Target, a ribosomal subunit interface protein from the Parcubacteria group: MKIDIFAKNLELTNPIGVFIDNKIGGLAKLFRSDEIIKVKVEIARTTKHHRNGDVYHAEGNLNIDGKLVRAEADDSDIRIAITKVKDALQVEIKKFKEKKKDRARQSKE

Starting nanobody binder, numbered sequentially along the chain: QVQLQESGGGLVQAGGSLRLSCAVSGIIVSIADMYWYRQAPGKQRELVAIIDSFGETSYADSAKGRFTISRDNTKNTVYLQMDNLKPEDTAVYYCNAELAQDQYWGQGTQVTVSS

Modelled complex:
Amino acid sequence: MKIDIFAKNLELTNPIGVFIDNKIGGLAKLFRSDEIIKVKVEIARTTKHHRNGDVYHAEGNLNIDGKLVRAEADDSDIRIAITKVKDALQVEIKKFKEKKKDRARQSKE
Amino acid sequence: QVQLQESGGGLVQAGGSLRLSCAVSGIIVSIADMYWYRQAPGKQRELVAIIDSFGETSYADSAKGRFTISRDNTKNTVYLQMDNLKPEDTAVYYCNAELAQDQYWGQGTQVTVSS
């Protein structure tokens, strides 16, 4: 699995990069080794929340055989936002795999 | 072989405190990302707290100011101190470890907060 990380309006520190690689990279376990999976992760600090502290945005875009699986989350803590994205991507990947399984079963005629 | 064993749950009155423990074997907690999740009946599992491999702590909004995640590297154990408990905190609490992109889960411990 190849993970491209993009940061907007915040520093991509080594601890945050390692956290993303571990957390998002773990989704590779849901796929066969012969599947080519590309993931784009964007993290950003929003510009409008200085009084209540920063709000962070995380987004994941996973391409499976030309199909996009996407999730996003906001939180006042970037690691919480990233974790919410991973959890949502996992749900969407499971839905995608169940739909693929159902179509394969229904194609028997 | 990796095992996570939660303990310290139980019944407590609102406003009370509990400390959950997650005893870990098979991996070293100080180099893993460690998590607490919870799941109330009929609800989706939700993230509560994180202590990452660099020792940085993070909390969901529902836990901020009331819950504290920590670890004891000599006992290879992670804790969740829960103070000022509310009935809304009633759930099964799960310990989760992530190392080298592998995930490991405990069996959970029930926390019940009575009004």

All structures and effects on binding described here come from computer prediction, and none has been measured.

## Step 1: Position 52

The first mutation is D to L at position 52, in the binder's CDR2. The aspartate rests against the target's F19 and forms a salt bridge with the target's R79.

The variant outperforms the starting design in silico by a wide margin and becomes the parent sequence. L52 lies against both F19 and R79, while the binder's E56 takes over the salt bridge to R79. Binder residues D33, Y35 and I50 lose contact with F19, but in the framework Y37 settles against the target's D87 and D61 gains a backbone hydrogen bond to the target's D75. Leucine probably suits the aromatic ring of F19 better than a carboxylate, which is costly to shield from water.

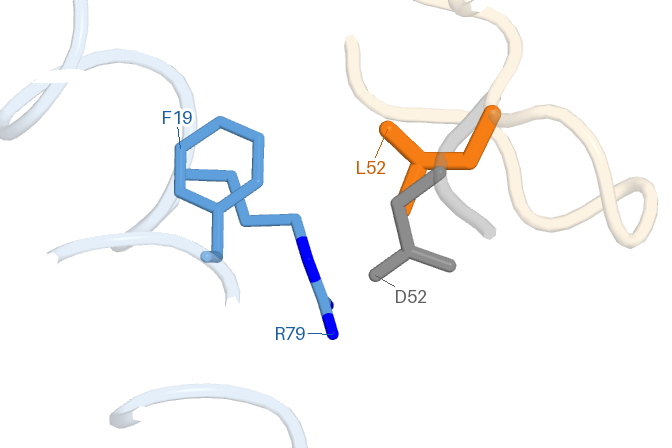
D to L at binder position 52 beside target F19 and R79, with the old side chain in gray, the new one in orange and target residues in blue. In every panel, a dashed line is a polar contact in that particular model; the text follows the consensus of the predictions, so the two can differ.

## Step 2: Position 101

In CDR3, Q101 hydrogen bonds to the backbone of the target's N22 and touches the target's G26. The mutation is Q to Y at position 101.

This design underperforms the parent sequence in silico and is dropped. Tyrosine covers N22, G25 and G26 on the target helix, but the hydrogen bond is gone, as is the backbone bond from binder D61 to target D75. Broader contact apparently does not compensate for the lost polar interactions.

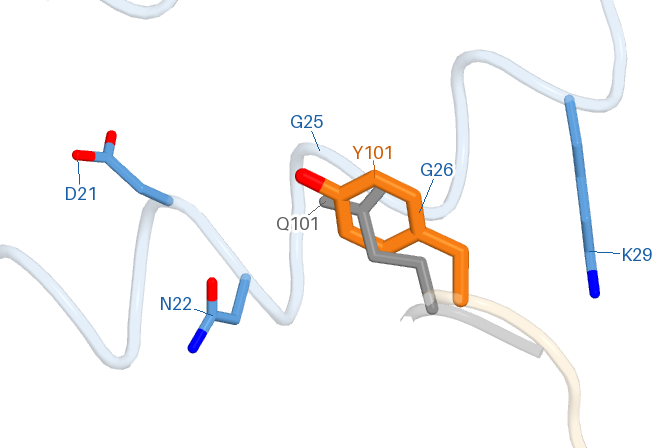
Q to Y at binder position 101, with target D21, N22, G25, G26 and K29.

## Step 3: Position 101 again

The same glutamine, with its hold on target N22 and G26, is now changed from Q to G at position 101.

Glycine also underperforms in silico, so Q101 stays. With no side chain, the residue only grazes the target's G26 and K29. A larger and a smaller replacement both give up the bond to the N22 backbone, which suggests that the glutamine amide is what matters here.

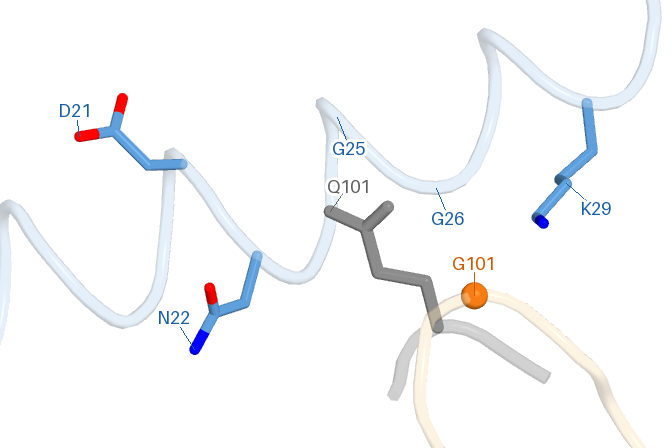
Q to G at binder position 101, with target D21, N22, G25, G26 and K29.

## Step 4: Position 50

The binder's I50, in CDR2, sits against the target's R79 and I80. This step tests I to V at position 50, removing a single methyl group.

In silico, the variant falls far short of the parent sequence and is discarded. The prediction finds no reliable binding arrangement, so new contacts cannot be described. The full length of isoleucine may be needed to fill the space next to I80.

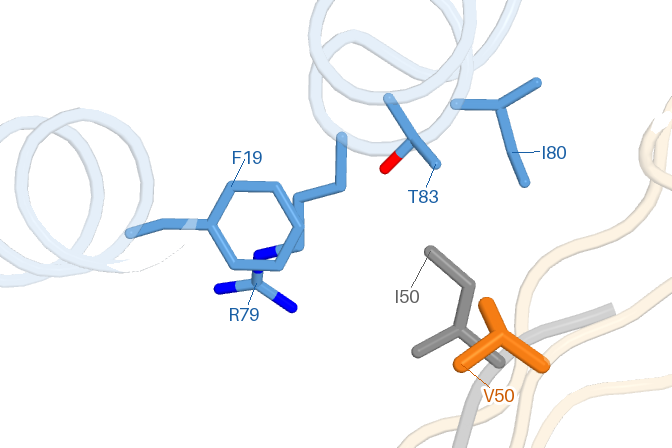
I to V at binder position 50, with target F19, R79, I80 and T83.

## Step 5: Positions 35, 59 and 100

Three mutations arrive together: Y to W at position 35, Y to L at position 59 and A to D at position 100. In CDR1, Y35 leans on the target's K23 and hydrogen bonds to it. Y59 in CDR2 only skirts target D75, D77 and I80, and A100 in CDR3 hardly reaches target K29.

The combination heavily underperforms in silico, and none of it is kept. W35 contacts K23 and the target's T83 without the hydrogen bond, L59 and D100 remain peripheral, and binder D33 gains a salt bridge to K23. Trading the tyrosine hydroxyl for a bulkier ring is a plausible cause, but the three effects cannot be separated.

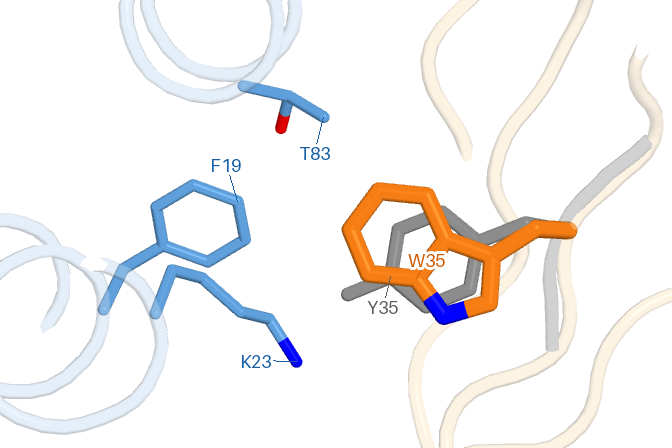
Y to W at binder position 35, with target F19, K23 and T83.

## Step 6: Position 100

Next comes A to L at position 100 alone, where the alanine makes only glancing contact with target K29.

The design performs on a par with the parent sequence in silico, and alanine is retained. Leucine engages K29 no more closely, so the added hydrophobic bulk seems to find nothing to cover.

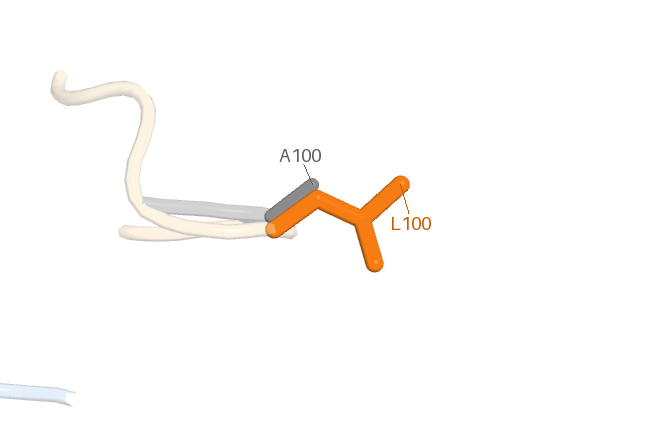
A to L at binder position 100, with no target residue near enough to be drawn.

## Step 7: Position 59

Y59 lies at the fringe of the interface, just brushing the target's D75, D77 and I80. The mutation is Y to I at position 59.

This variant outperforms the parent sequence in silico and replaces it. Isoleucine is as loosely engaged as tyrosine, although nearby binder D61 now rests against target S76. The contacts of position 59 itself do not explain the gain. A β-branched residue might steady the local backbone and so help to position its neighbors.

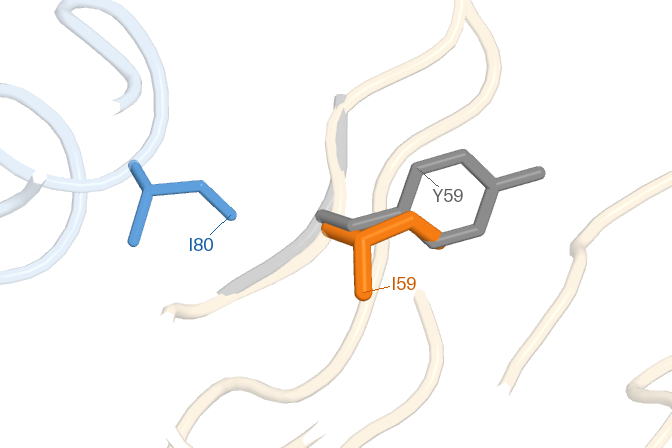
Y to I at binder position 59, with target I80.

## Step 8: Position 58

S58, in CDR2, hydrogen bonds to the target's D77 and touches its I80. It is changed from S to P at position 58.

The result roughly matches the parent sequence in silico, so serine remains. Proline gives up the hydrogen bond but fits against D77, R79 and I80. Binder D33 gains a salt bridge to target K23, while binder I50 leaves R79 and binder K64 loses its hydrogen bond to target S76. The gains and losses appear to cancel.

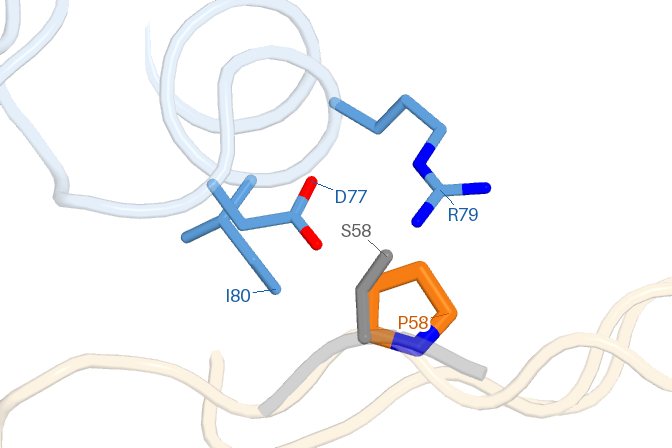
S to P at binder position 58, with target D77, R79 and I80.

## Step 9: Position 59 revisited

The mutation is I to N at position 59, where isoleucine makes only faint contact with target D75, D77 and I80.

Asparagine underperforms in silico and is not carried forward. It is equally peripheral, and the contact between binder D61 and target S76 disappears. This fits an indirect role for isoleucine, though it does not establish one.

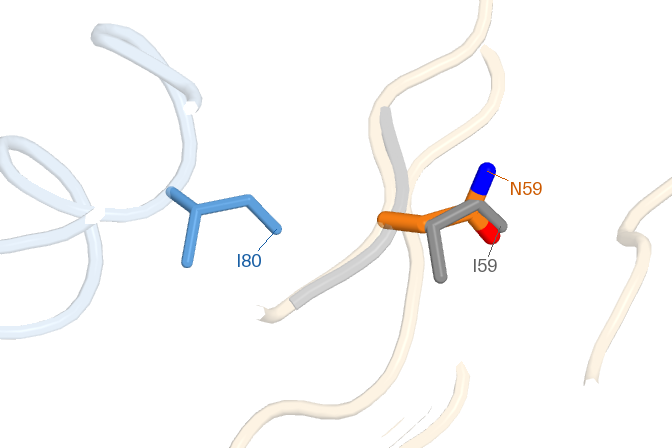
I to N at binder position 59, with target I80.

## Step 10: Position 102

In CDR3, D102 forms a salt bridge with the target's K29. This step makes the mutation D to S at position 102.

There is no appreciable change in silico, and the parent sequence keeps its aspartate. Serine hydrogen bonds to the same lysine, suggesting that a neutral polar partner serves K29 about as well as a charged one.

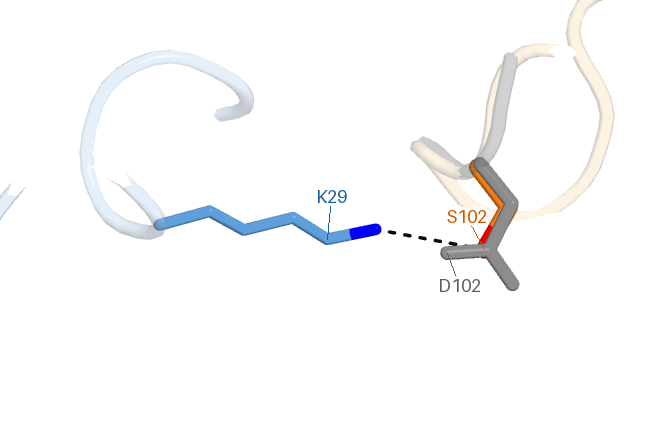
D to S at binder position 102, with target K29.

## Step 11: Position 56

E56, in CDR2, holds the salt bridge to target R79. The mutation is E to M at position 56.

In silico the two designs come out about level, so E56 stays. Methionine lies along R79, while binder L52 loses contact with that arginine. Binder K64 exchanges its hydrogen bond to target S76 for a salt bridge to target D75. The charge at position 56 seems dispensable, perhaps because nonpolar contact with the long arginine side chain can substitute.

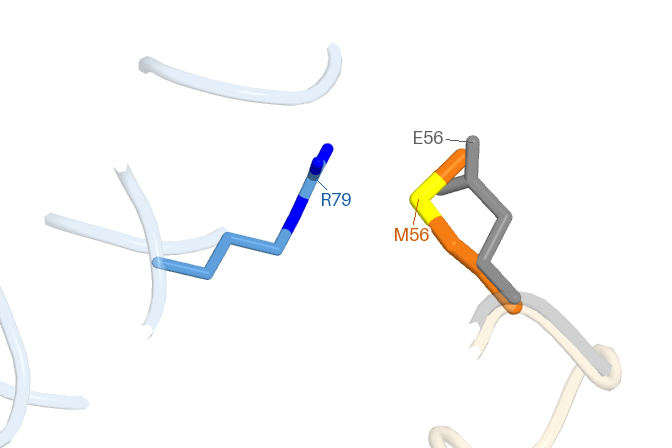
E to M at binder position 56, with target R79.

## Step 12: Position 58 revisited

Here the mutation is S to K at position 58, replacing the serine that bonds to target D77 and touches target I80.

The variant underperforms in silico by a large margin and is set aside. Lysine contacts both residues and forms a salt bridge with D77, but it also brings a positive charge close to the target's R79. Repulsion, possibly with crowding at a site that accepts compact serine and proline, probably outweighs the new ion pair.

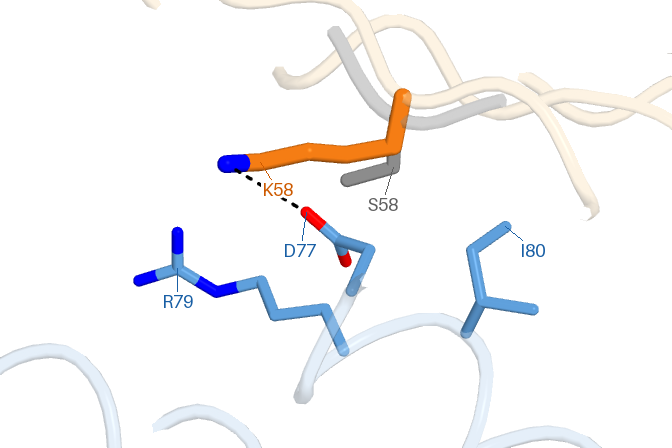
S to K at binder position 58, with target D77, R79 and I80.

## Step 13: Another residue at position 59

The isoleucine on the margin of target D75, D77 and I80 is changed from I to Q at position 59.

The parent sequence outperforms this variant in silico and is retained. Glutamine makes the same slight contacts, which leaves the difference unexplained. Like asparagine and tyrosine, it lacks the β-branching that may suit this stretch of the binder.

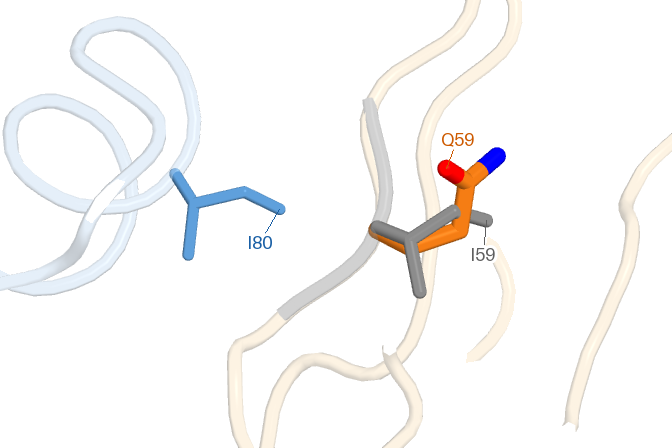
I to Q at binder position 59, with target I80.

## Step 14: Position 50 revisited

The mutation I to E at position 50 puts an acid in place of the isoleucine that contacts target R79 and I80.

Glutamate severely underperforms in silico, and I50 stays. As with valine, no trustworthy bound arrangement emerges. Although R79 could offer a charge partner, the two results imply that this site needs both the size and the hydrophobicity of isoleucine.

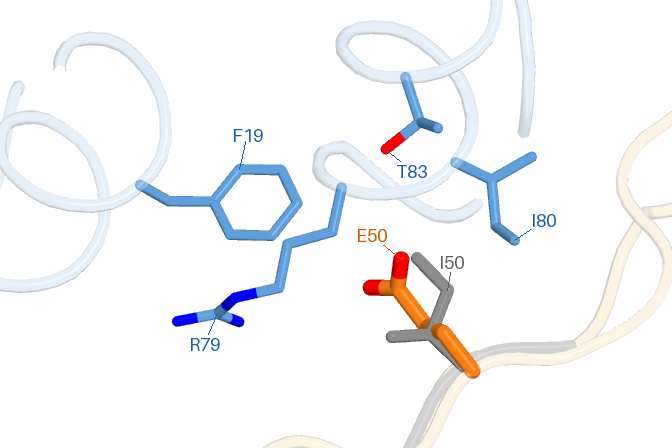
I to E at binder position 50, laid onto the earlier design's pose, with target F19, R79, I80 and T83.

## Step 15: Position 52 revisited

L52 rests against the target's F19 and R79. This step tests L to H at position 52.

The design underperforms in silico, so leucine is kept. Histidine touches the same residues. Elsewhere on the binder, I50 shifts from R79 to target T83, F54 reaches R79, and D33 pairs with target K23. Since both histidine and aspartate trail leucine, the surface of F19 likely prefers a nonpolar partner.

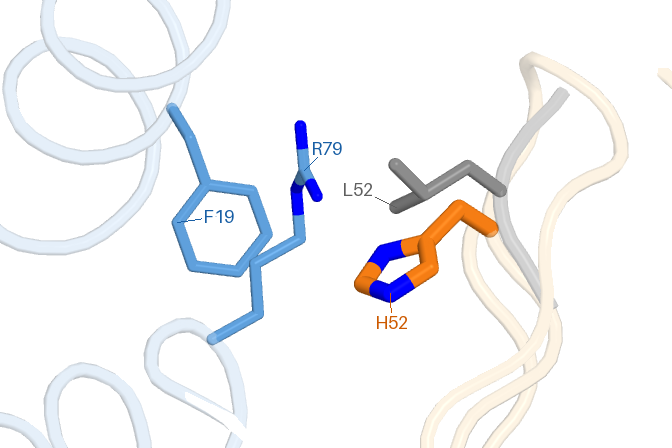
L to H at binder position 52, with target F19 and R79.

## Step 16: Positions 54, 56 and 58

CDR2 receives three mutations: F to D at position 54, E to Q at position 56 and S to P at position 58. F54 has no consistent target contact in the parent sequence, E56 pairs with target R79, and S58 bonds to target D77 while touching target I80.

Together they outperform the parent sequence in silico, and all three are carried forward. D54 also lacks a consistent contact, Q56 hydrogen bonds to R79, and P58 sits against R79 and I80. Binder D33 gains a salt bridge to target K23, and binder L47 and I50 reach target K84 and T83, respectively. Binder I50 and L52 leave R79, and binder A60 leaves I80. The nanobody may be seated slightly better along the target helix. Proline alone made little difference, and no single mutation can be credited.

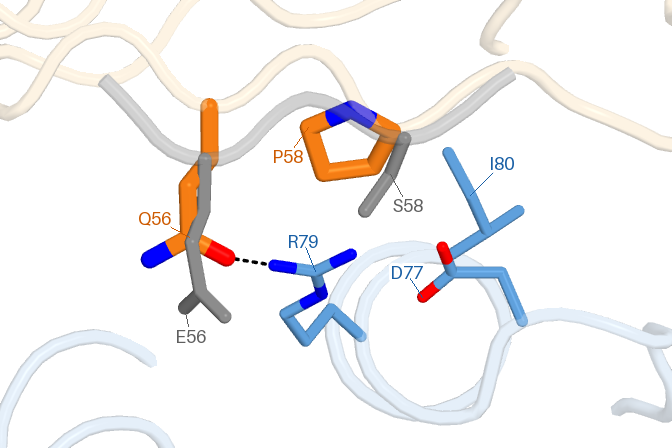
S to P at binder position 58 and E to Q at position 56, with target D77, R79 and I80.

## Step 17: Positions 35, 52 and 102

This step combines Y to K at position 35, L to E at position 52 and D to K at position 102. Beforehand, Y35 hydrogen bonds to target K23, L52 contacts target F19, and D102 pairs with target K29.

In silico, the variant underperforms dramatically, leaving the parent sequence unchanged. K35 places a positive charge near K23, and K102 loses the salt bridge and scarcely meets K29. E52 gains a salt bridge to target R79 but returns an acid to the surface of F19. Among smaller shifts, binder L47 loses contact with target K84. Each mutation has a plausible cost, though their shares are unknown.

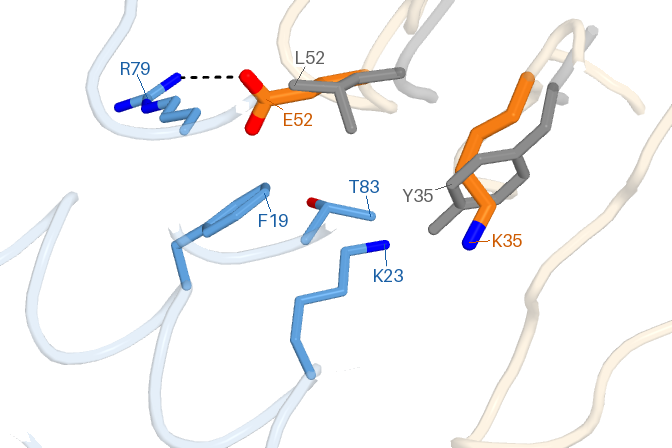
L to E at binder position 52 and Y to K at position 35, with target F19, K23, R79 and T83.

## The resulting design

The best design overall comes from step 16 and far outperforms the start in silico, with a confidently predicted interface. It carries L52, D54, Q56, P58 and I59.

Final sequence: QVQLQESGGGLVQAGGSLRLSCAVSGIIVSIADMYWYRQAPGKQRELVAIILSDGQTPIADSAKGRFTISRDNTKNTVYLQMDNLKPEDTAVYYCNAELAQDQYWGQGTQVTVSS

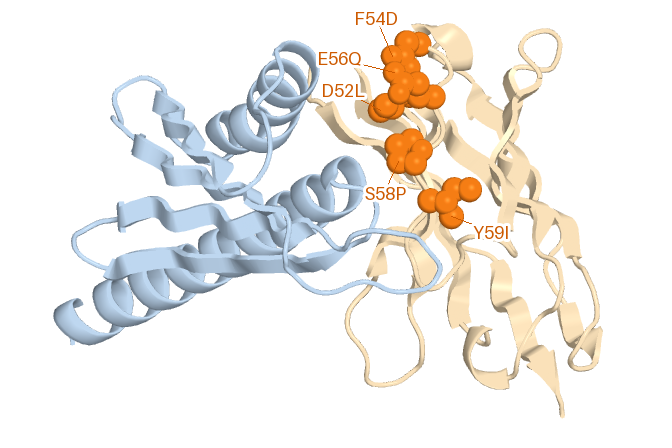
The whole final complex, with the target in pale blue, the binder in pale orange and side chains that differ from the start as orange spheres.

## What this target wants

The predictions favor nonpolar contact with the target's helices: leucine at binder position 52 against target F19, and isoleucine at position 50 against target I80 and T83, alongside binder L47. Position 58 does well with compact serine or proline, and position 59 prefers isoleucine despite little direct contact.

Around this core, the favored design offers polar partners. Binder D33, Y35 and E98 meet target K23, Y37 bonds to target D87, D61 engages the target loop around S76, and Q101 bonds to the backbone of target N22. Of these, only Q101 is tested alone, and both replacements underperform. Positions 56 and 102 tolerate neutral residues facing target R79 and K29, and position 100 is indifferent to leucine.

The predictions disfavor shortening or charging position 50, making position 52 polar, and placing lysine at position 58 near target R79. Lysines facing target K23 and K29 are also suspect, although they appear only in combination. On this surface, a new salt bridge is no guarantee of better predicted binding, especially when it displaces a good hydrophobic fit or sits beside a like charge.